# Nanobody substitutions against a Brevibacillus DUF3846 domain-containing protein

The target, a DUF3846 domain-containing protein from Brevibacillus: MIVVVKEPNKAAEIREIEGGLSPLQQIVDGRIEVVELINGFDLVCNEEFLFLDLEPNIVVNGELFFGTVFITKADDTGNFVSLSDSEVRLATMILNRMAVQLV

The starting nanobody, numbered sequentially along its chain: QVQLVESGGGLVQPGGSLRLSCAASGIISRILVAGWYRQAPGKQRELVARSFSPDRSEYADSVKGRFTISRDNDKSTVYLQMNSLKPEDTAVYYCNILHAIGGPTTVEESWGQGTQVTVSS

A model of the two together, with the target as the first chain:
């Protein structure tokens, strides 16, 4: 499935991944947590990032997220599905705009 | 640069309670992550508690169920409620805040100077 991944200090990028829990956990390097965003997007992040000494990455909805994250979406049954071309462009713009700048 | 001022430390008996406060002395846009660390003499500084949002907090195993981190974003203040205190909780406690300045994604880390907590019979 097609998702948009944002690593700390790197621009967001398109990635094709296999479905299932293990590929998702490999991207965030740990157990996953899902945070709902606007436009029907889901942000997937590492559930334990506060204790894993991960780098700050993005601020969204007034929250700071650490480590690698990605945007996907769910269908009506709650399964993650590929982003469309227009959704990829929007998700890329969102992630790059939300990138943290530590001063 | 924002300065953080801790208060509420002191001497307390085992089983007692203390409430630490950490107030920002400047204007900040938003507290993003708030935390309390502690350092006992001769030991490394260790994480005690960290608040990510009003509904998300993590605690060191040694303090779970006894300590509660909270914050008031309107007052730019972070709290640590410490119950059932033990002699091994004796340390200097430091406030740490990651906070937005200017734009929503410009982030600064600030540390307090520490407040002493002593638990002794």
């Amino acid at each position: 499935m097609i998702v948009v991944v944002k690593e700390p200090n790197k621009a967001a990028e398109i990635r094709e991944i296999e479905g299932g829990l293990s590929p998702l956990q490999q991207i965030v390097d740990g157990r996953i947590e899902v945070v709902e965003l606007i436009n029907g997007f889901d942000l997937v992040c590492n559930e334990e990032f506060l204790f894993l000494d991960l780098e700050p990455n993005i601020v969204v909805n007034g929250e700071l997220f650490f480590g690698t994250v990605f945007i996907t979406k769910a269908d009506d049954t709650g399964n993650f599905v590929s982003l469309s071309d227009s959704e990829v462009r929007l998700a890329t713009m969102i992630l790059n705009r939300m990138a943290v700048q530590l001063v | 640069q924002v300065q953080l001022v801790e208060s509420g430390g002191g001497l307390v008996q085992p089983g007692g309670s203390l409430r630490l406060s950490c107030a920002a002395s400047g204007i900040i846009s938003r507290i993003l992550v708030a935390g309390w660390y502690r350092q006992a003499p001769g030991k490394q500084r260790e994480l005690v508690a960290r608040s990510f949002s009003p509904d998300r907090s993590e605690y060191a195993d040694s303090v779970k169920g006894r300590f509660t981190i909270s914050r008031d974003n309107d007052k730019s203040t972070v709290y640590l409620q410490m119950n059932s205190l033990k002699p091994e909780d004796t340390a200097v406690y430091y406030c740490n805040i990651l906070h937005a300045i200017g734009g929503p994604t410009t982030v600064e880390e600030s540390w307090g100077q520490g407040t002493q907590v002593t638990v002794s019979s």

All structures and effects here are computed predictions, and real binding may differ.

## R30S/R50F

Binder R30, in CDR1, hydrogen-bonds to the backbone of target G62, while R50, in CDR2, rests against target L50. The pair is flagged as probably binding more loosely than the starting sequence, which remains the parent.

S30 has no steady contact, F50 shifts to target F51, and binder F52 loses target F66. Either substitution could be responsible.

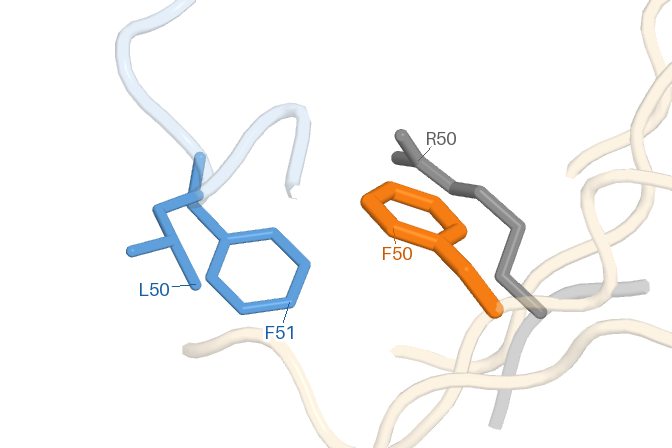
R50F beside target L50 and F51, with the old side chain gray, the new one orange and target residues blue. Here and below, any dashes link polar atoms that lie close in one sampled model; the text follows the consensus of the predictions, so the two can differ.

## T105W/V107N

In CDR3, T105 touches target M98 and A99, and V107 touches target V100 and L102. Their backbones hydrogen-bond to target Q101 and, for V107, also V103. These substitutions probably leave the binder holding the target far less tightly, and are dropped.

The model cannot place this design reliably. A bulky tryptophan or a polar asparagine might disrupt the backbone pairing, but their effects cannot be separated.

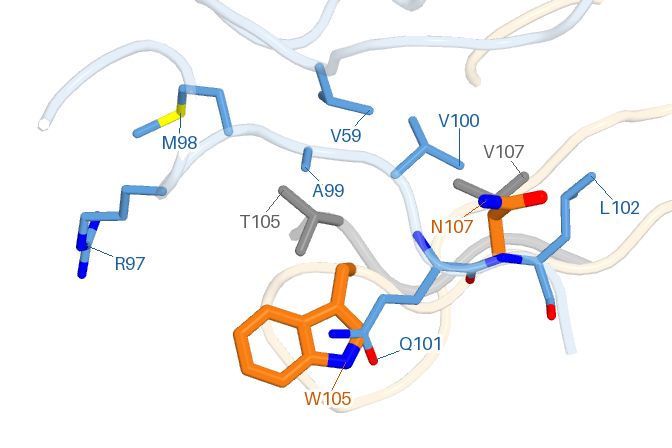
T105W/V107N laid onto the parent's pose, with target V59 and R97 through L102.

## F52L

Binder F52, in CDR2, lies against target F49, L50 and F66. F52L leaves predicted binding about unchanged and is not kept.

Leucine retains only target F49, suggesting that the ring's wider reach adds little.

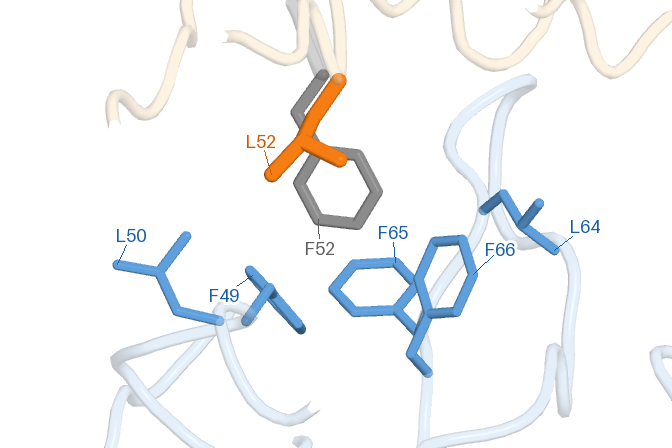
F52L among target F49, L50, L64, F65 and F66.

## E58M/L98F

E58, in CDR2, touches L50 and F51 on a target helix, and L98, in CDR3, touches L64 on a target strand. The variant's predicted affinity is higher, and it becomes the parent sequence.

M58 keeps those neighbors and adds target E48, while F98 extends to target F66 and L102. Binder F52 trades target F66 for E63 and F65. Methionine removes a negative charge from a greasy patch near a glutamate, and phenylalanine covers more nonpolar surface. Either or both may explain the gain.

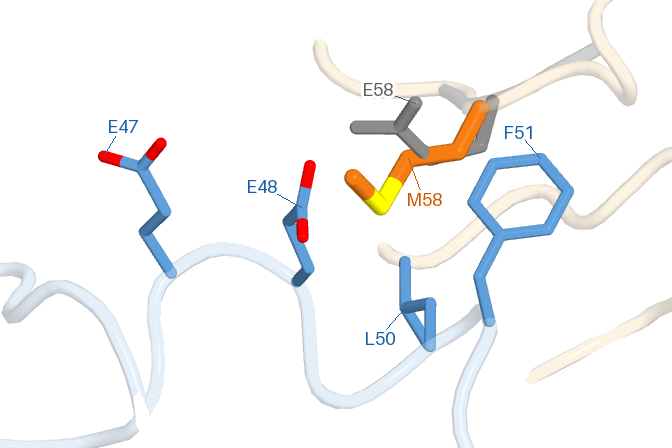
E58M near target E47, E48, L50 and F51.

## I101Y

I101, in CDR3, meets the target's terminal V103. For this binder, I101Y is predicted to be roughly neutral and is set aside.

Tyrosine also meets V103, so either side chain seems to supply enough nonpolar surface. Elsewhere, binder R56 reaches target L50 and binder T105 hydrogen-bonds to the backbone of target A99, without evident benefit.

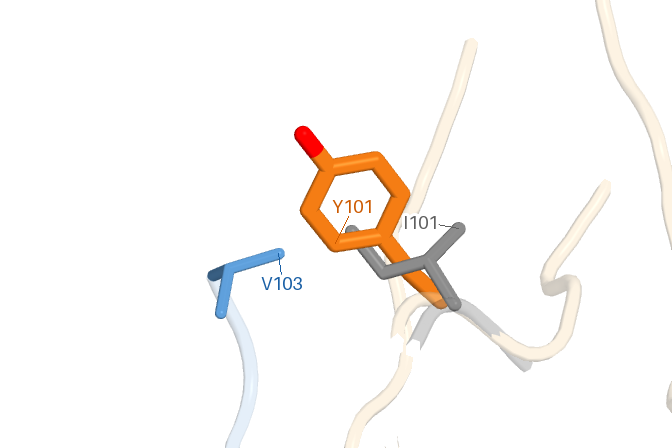
I101Y beside target V103.

## T105S

Binder T105 leans on target M98 and pairs with the backbone of target Q101. Predicted affinity is maintained with T105S, and the parent sequence stands.

Serine preserves the pairing and hydrogen-bonds to the M98 backbone, so threonine's methyl group appears dispensable. Binder R56 gains target L50, while binder R50 loses it and framework L47 loses target F51.

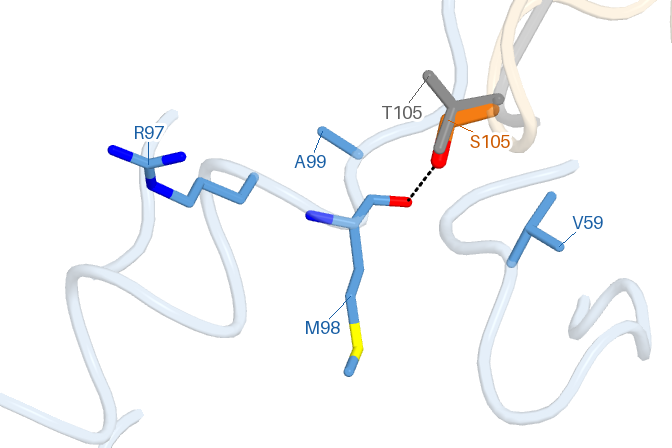
T105S near target V59, R97, M98 and A99.

## R56S

R56, in CDR2, forms a salt bridge with target E33. R56S is probably indistinguishable from the parent sequence in binding and is not adopted.

Serine finds no lasting partner. The bridge seems to contribute little here, perhaps because water competes for both charges.

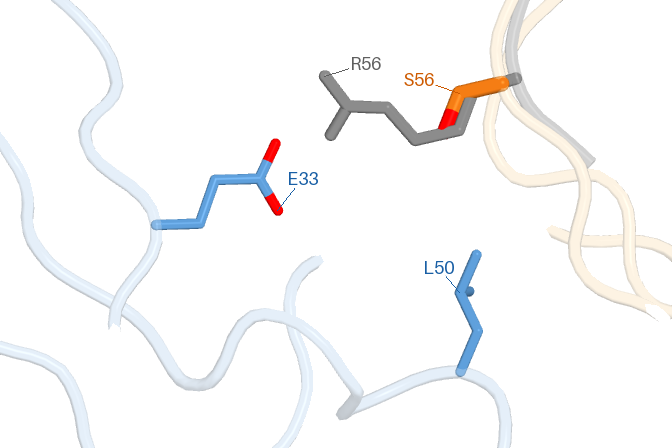
R56S with target E33 and L50.

## F52N

Binder F52 now touches target F49, L50, E63, L64 and F65. F52N probably leaves the binder gripping the target more tightly, and joins the parent sequence.

Asparagine stays against target L50 and hydrogen-bonds to the backbone of target L64. Binder R56 gains target F49 and L50 and a salt bridge to E63, while binder R30 loses its packing against target G62. A compact amide may satisfy the strand's backbone while leaving room for R56.

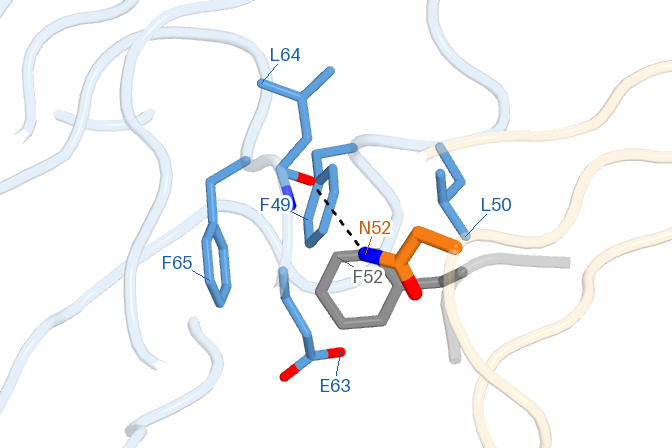
F52N among target F49, L50, E63, L64 and F65.

## R50N/T106S

Binder R50 now touches target L50 and F66 and hydrogen-bonds to the L50 backbone. T106, in CDR3, only grazes target Q101 and V103. R50N/T106S weakens predicted binding and is discarded.

N50 keeps its L50 interactions but loses F66, and S106 grazes only Q101. Binder V33 gains target L50, and binder N52 hydrogen-bonds to target E63. Losing arginine's reach is a plausible cause, though T106S may contribute.

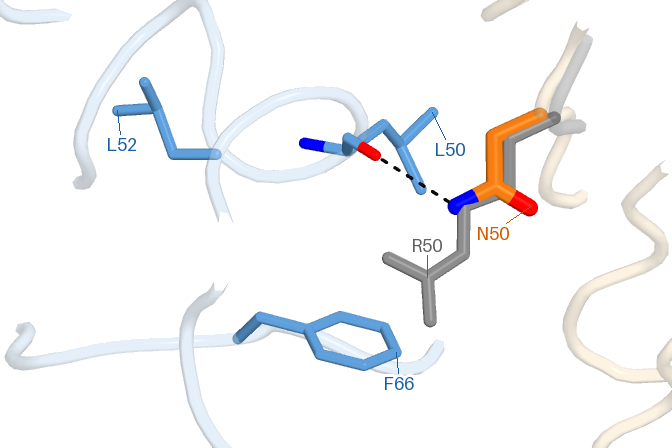
R50N near target L50, L52 and F66.

## E108L

E108, in CDR3, lies against target V103. The E108L variant has similar predicted affinity, so glutamate stays.

Leucine keeps that contact and binder T106 settles against V103 too, but binder F98 loses target L102. Extra hydrophobicity here seems to bring no net advantage.

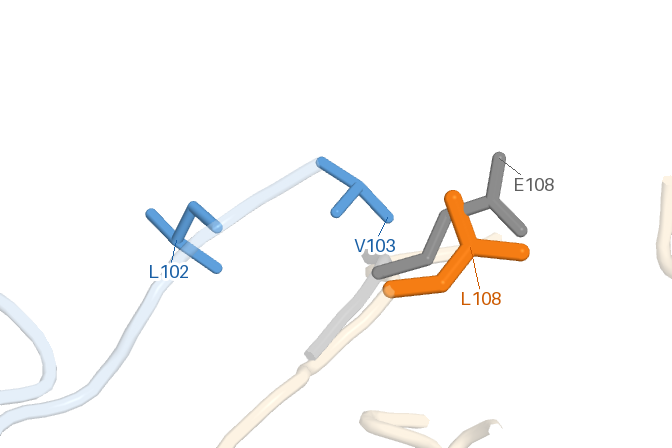
E108L beside target L102 and V103.

## Y59W

Y59, in CDR2, only brushes target F51. Y59W is expected to make little difference to binding and is not carried forward.

Tryptophan is just as peripheral, which probably explains the tolerance. Binder V33 gains target L50 and binder N52 hydrogen-bonds to target E63, without apparent effect.

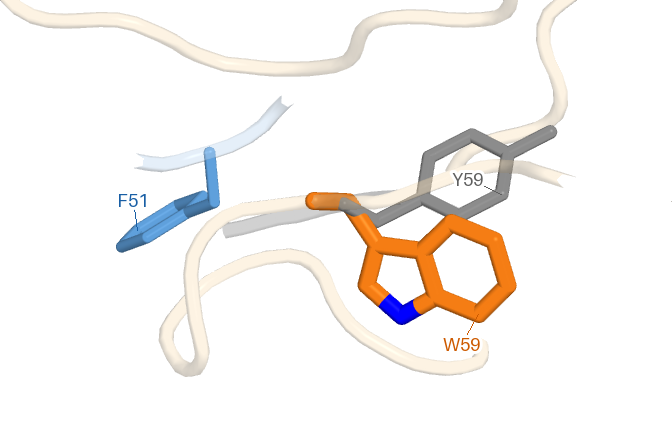
Y59W near target F51.

## L32V/R50Y

L32, in CDR1, lightly touches target V59, G62 and L64, while binder R50 spans target L50 and F66. Predicted affinity worsens greatly with this pair, and the parent sequence is retained.

V32 rests on target L64. Y50 touches target L50 but loses F66 and the backbone hydrogen bond. Framework A60 loses target F51, though binder N52 gains a hydrogen bond to target E63. A rigid ring may be a poor replacement for flexible arginine, but L32V could share the blame.

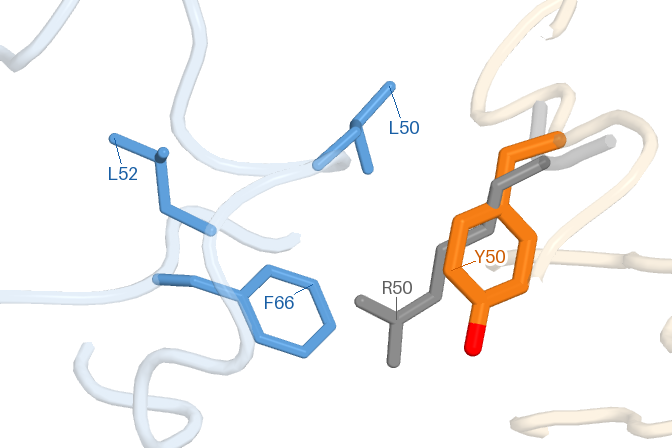
R50Y near target L50, L52 and F66.

## P104M

P104, in CDR3, skims target V59. P104M is flagged as probably binding like the parent sequence and is left out.

Methionine gets no firmer hold, suggesting a peripheral position. Binder T105 gains target A99, while binder A60 and I101 lose target F51 and V103, respectively.

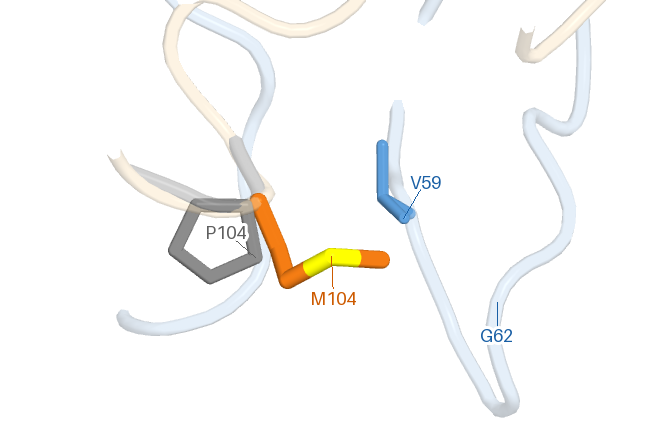
P104M near target V59 and G62.

## N52Y/D55T

Binder N52 touches target L50 and bonds to the backbone of target L64. D55, also in CDR2, has no stable target contact. Together, the substitutions probably loosen the binder's hold, and neither is kept.

Y52 preserves those interactions, touches target F49 and hydrogen-bonds to target E63, while T55 stays unengaged. However, binder R56 loses F49 and its E63 salt bridge, and binder M58 loses target E48. The ring may displace useful neighbors, although an indirect effect of D55T remains possible.

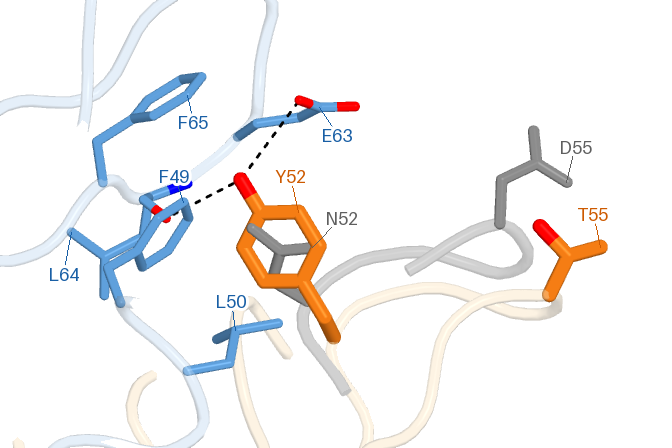
N52Y/D55T with target F49, L50, E63, L64 and F65.

## V33P/I101L

V33, in CDR1, sits against target L64 and F66, and binder I101 against target V103. V33P/I101L reduces predicted binding and is not retained.

P33 keeps valine's partners, but L101 only grazes V103 and binder R50 loses target F66. Binder N52 and T105 gain target E63 and A99, respectively. Proline may strain the backbone, or leucine may fit less well.

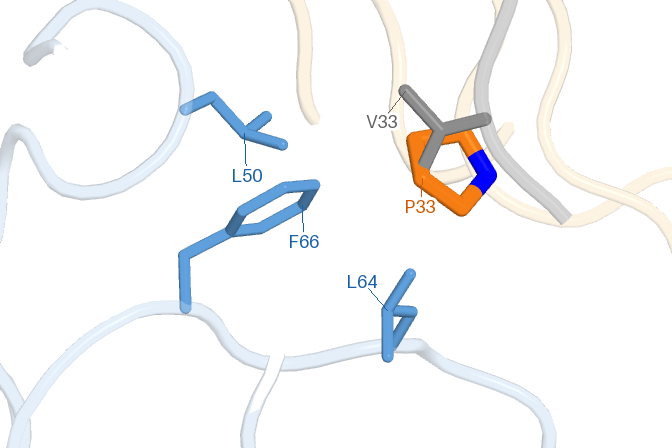
V33P near target L50, L64 and F66.

## N52H

Binder N52 links target L50 to the backbone of target L64. The N52H variant has lower predicted affinity, so asparagine stays.

Histidine keeps both interactions and adds target F49 and E63, while binder V33 gains target L50. These contacts do not explain the decline. Since tyrosine also kept the hydrogen bond, asparagine's advantage may depend on its compact shape as well.

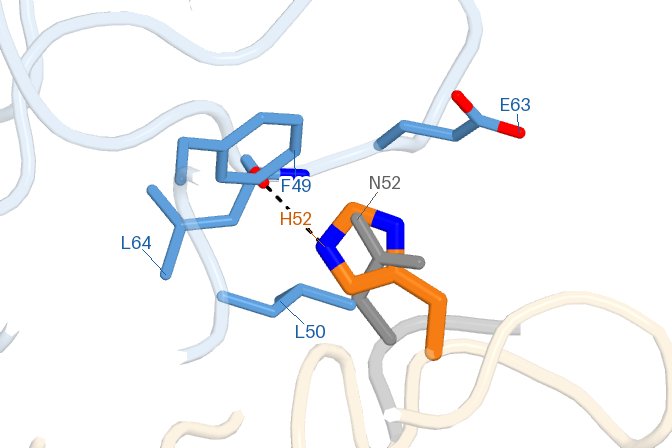
N52H among target F49, L50, E63 and L64.

## F98Y

Binder F98 covers target L64, F66 and L102. For this binder, F98Y is predicted to be about neutral, and phenylalanine remains.

Tyrosine has the same partners, suggesting that the ring does the work and the hydroxyl is merely tolerated.

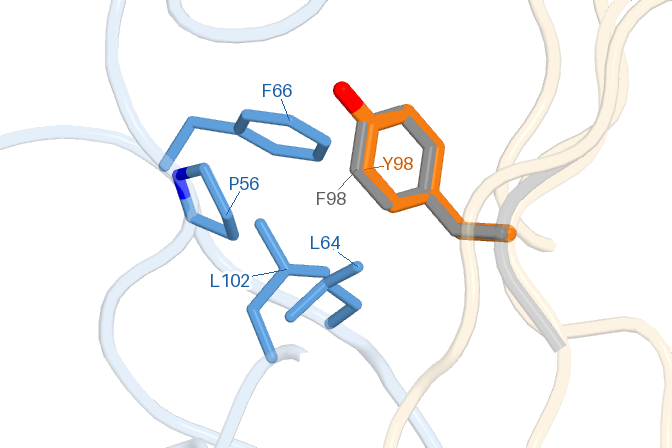
F98Y among target P56, L64, F66 and L102.

## What this target wants from a binder

The best design carries F52N/E58M/L98F. It has a confidently modelled interface and is predicted to bind far better than the starting nanobody.

Its sequence: QVQLVESGGGLVQPGGSLRLSCAASGIISRILVAGWYRQAPGKQRELVARSNSPDRSMYADSVKGRFTISRDNDKSTVYLQMNSLKPEDTAVYYCNIFHAIGGPTTVEESWGQGTQVTVSS

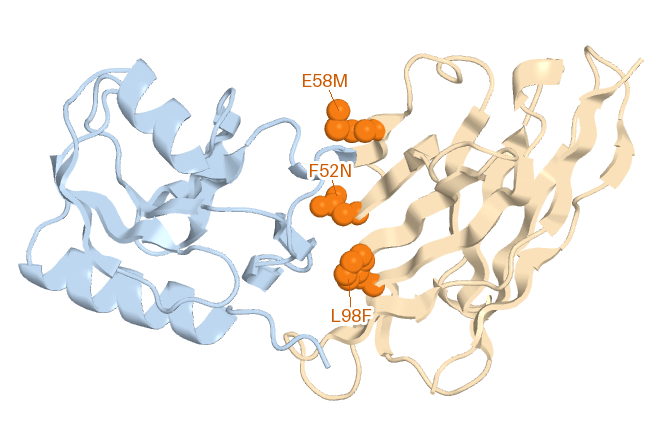
The final complex, with the target pale blue, the binder pale orange and side chains that differ from the start as orange spheres.

The predictions favor nonpolar cover for the target's helical L50 and F51 and its strand residues L64 and F66. On the binder, that means methionine at 58 and phenylalanine or tyrosine at 98, alongside the original V33. The gains from E58M and L98F are only seen together.

They also favor a compact polar side chain at binder position 52, where asparagine bonds to the target backbone and outperforms phenylalanine and histidine. Binder R50 seems worth keeping for its long reach and backbone hydrogen bond, although every replacement comes with another substitution.

CDR3 is best left paired with the backbone of target Q101 and V103, with threonine or serine at binder position 105 and valine at 107. Binder positions 56, 59, 101, 104 and 108 each tolerate the single substitution tried.

The predictions argue against rings at binder positions 50 and 52, and against the combinations T105W/V107N and V33P/I101L. They give little reason to enlarge peripheral side chains or to pursue extra contacts for their own sake.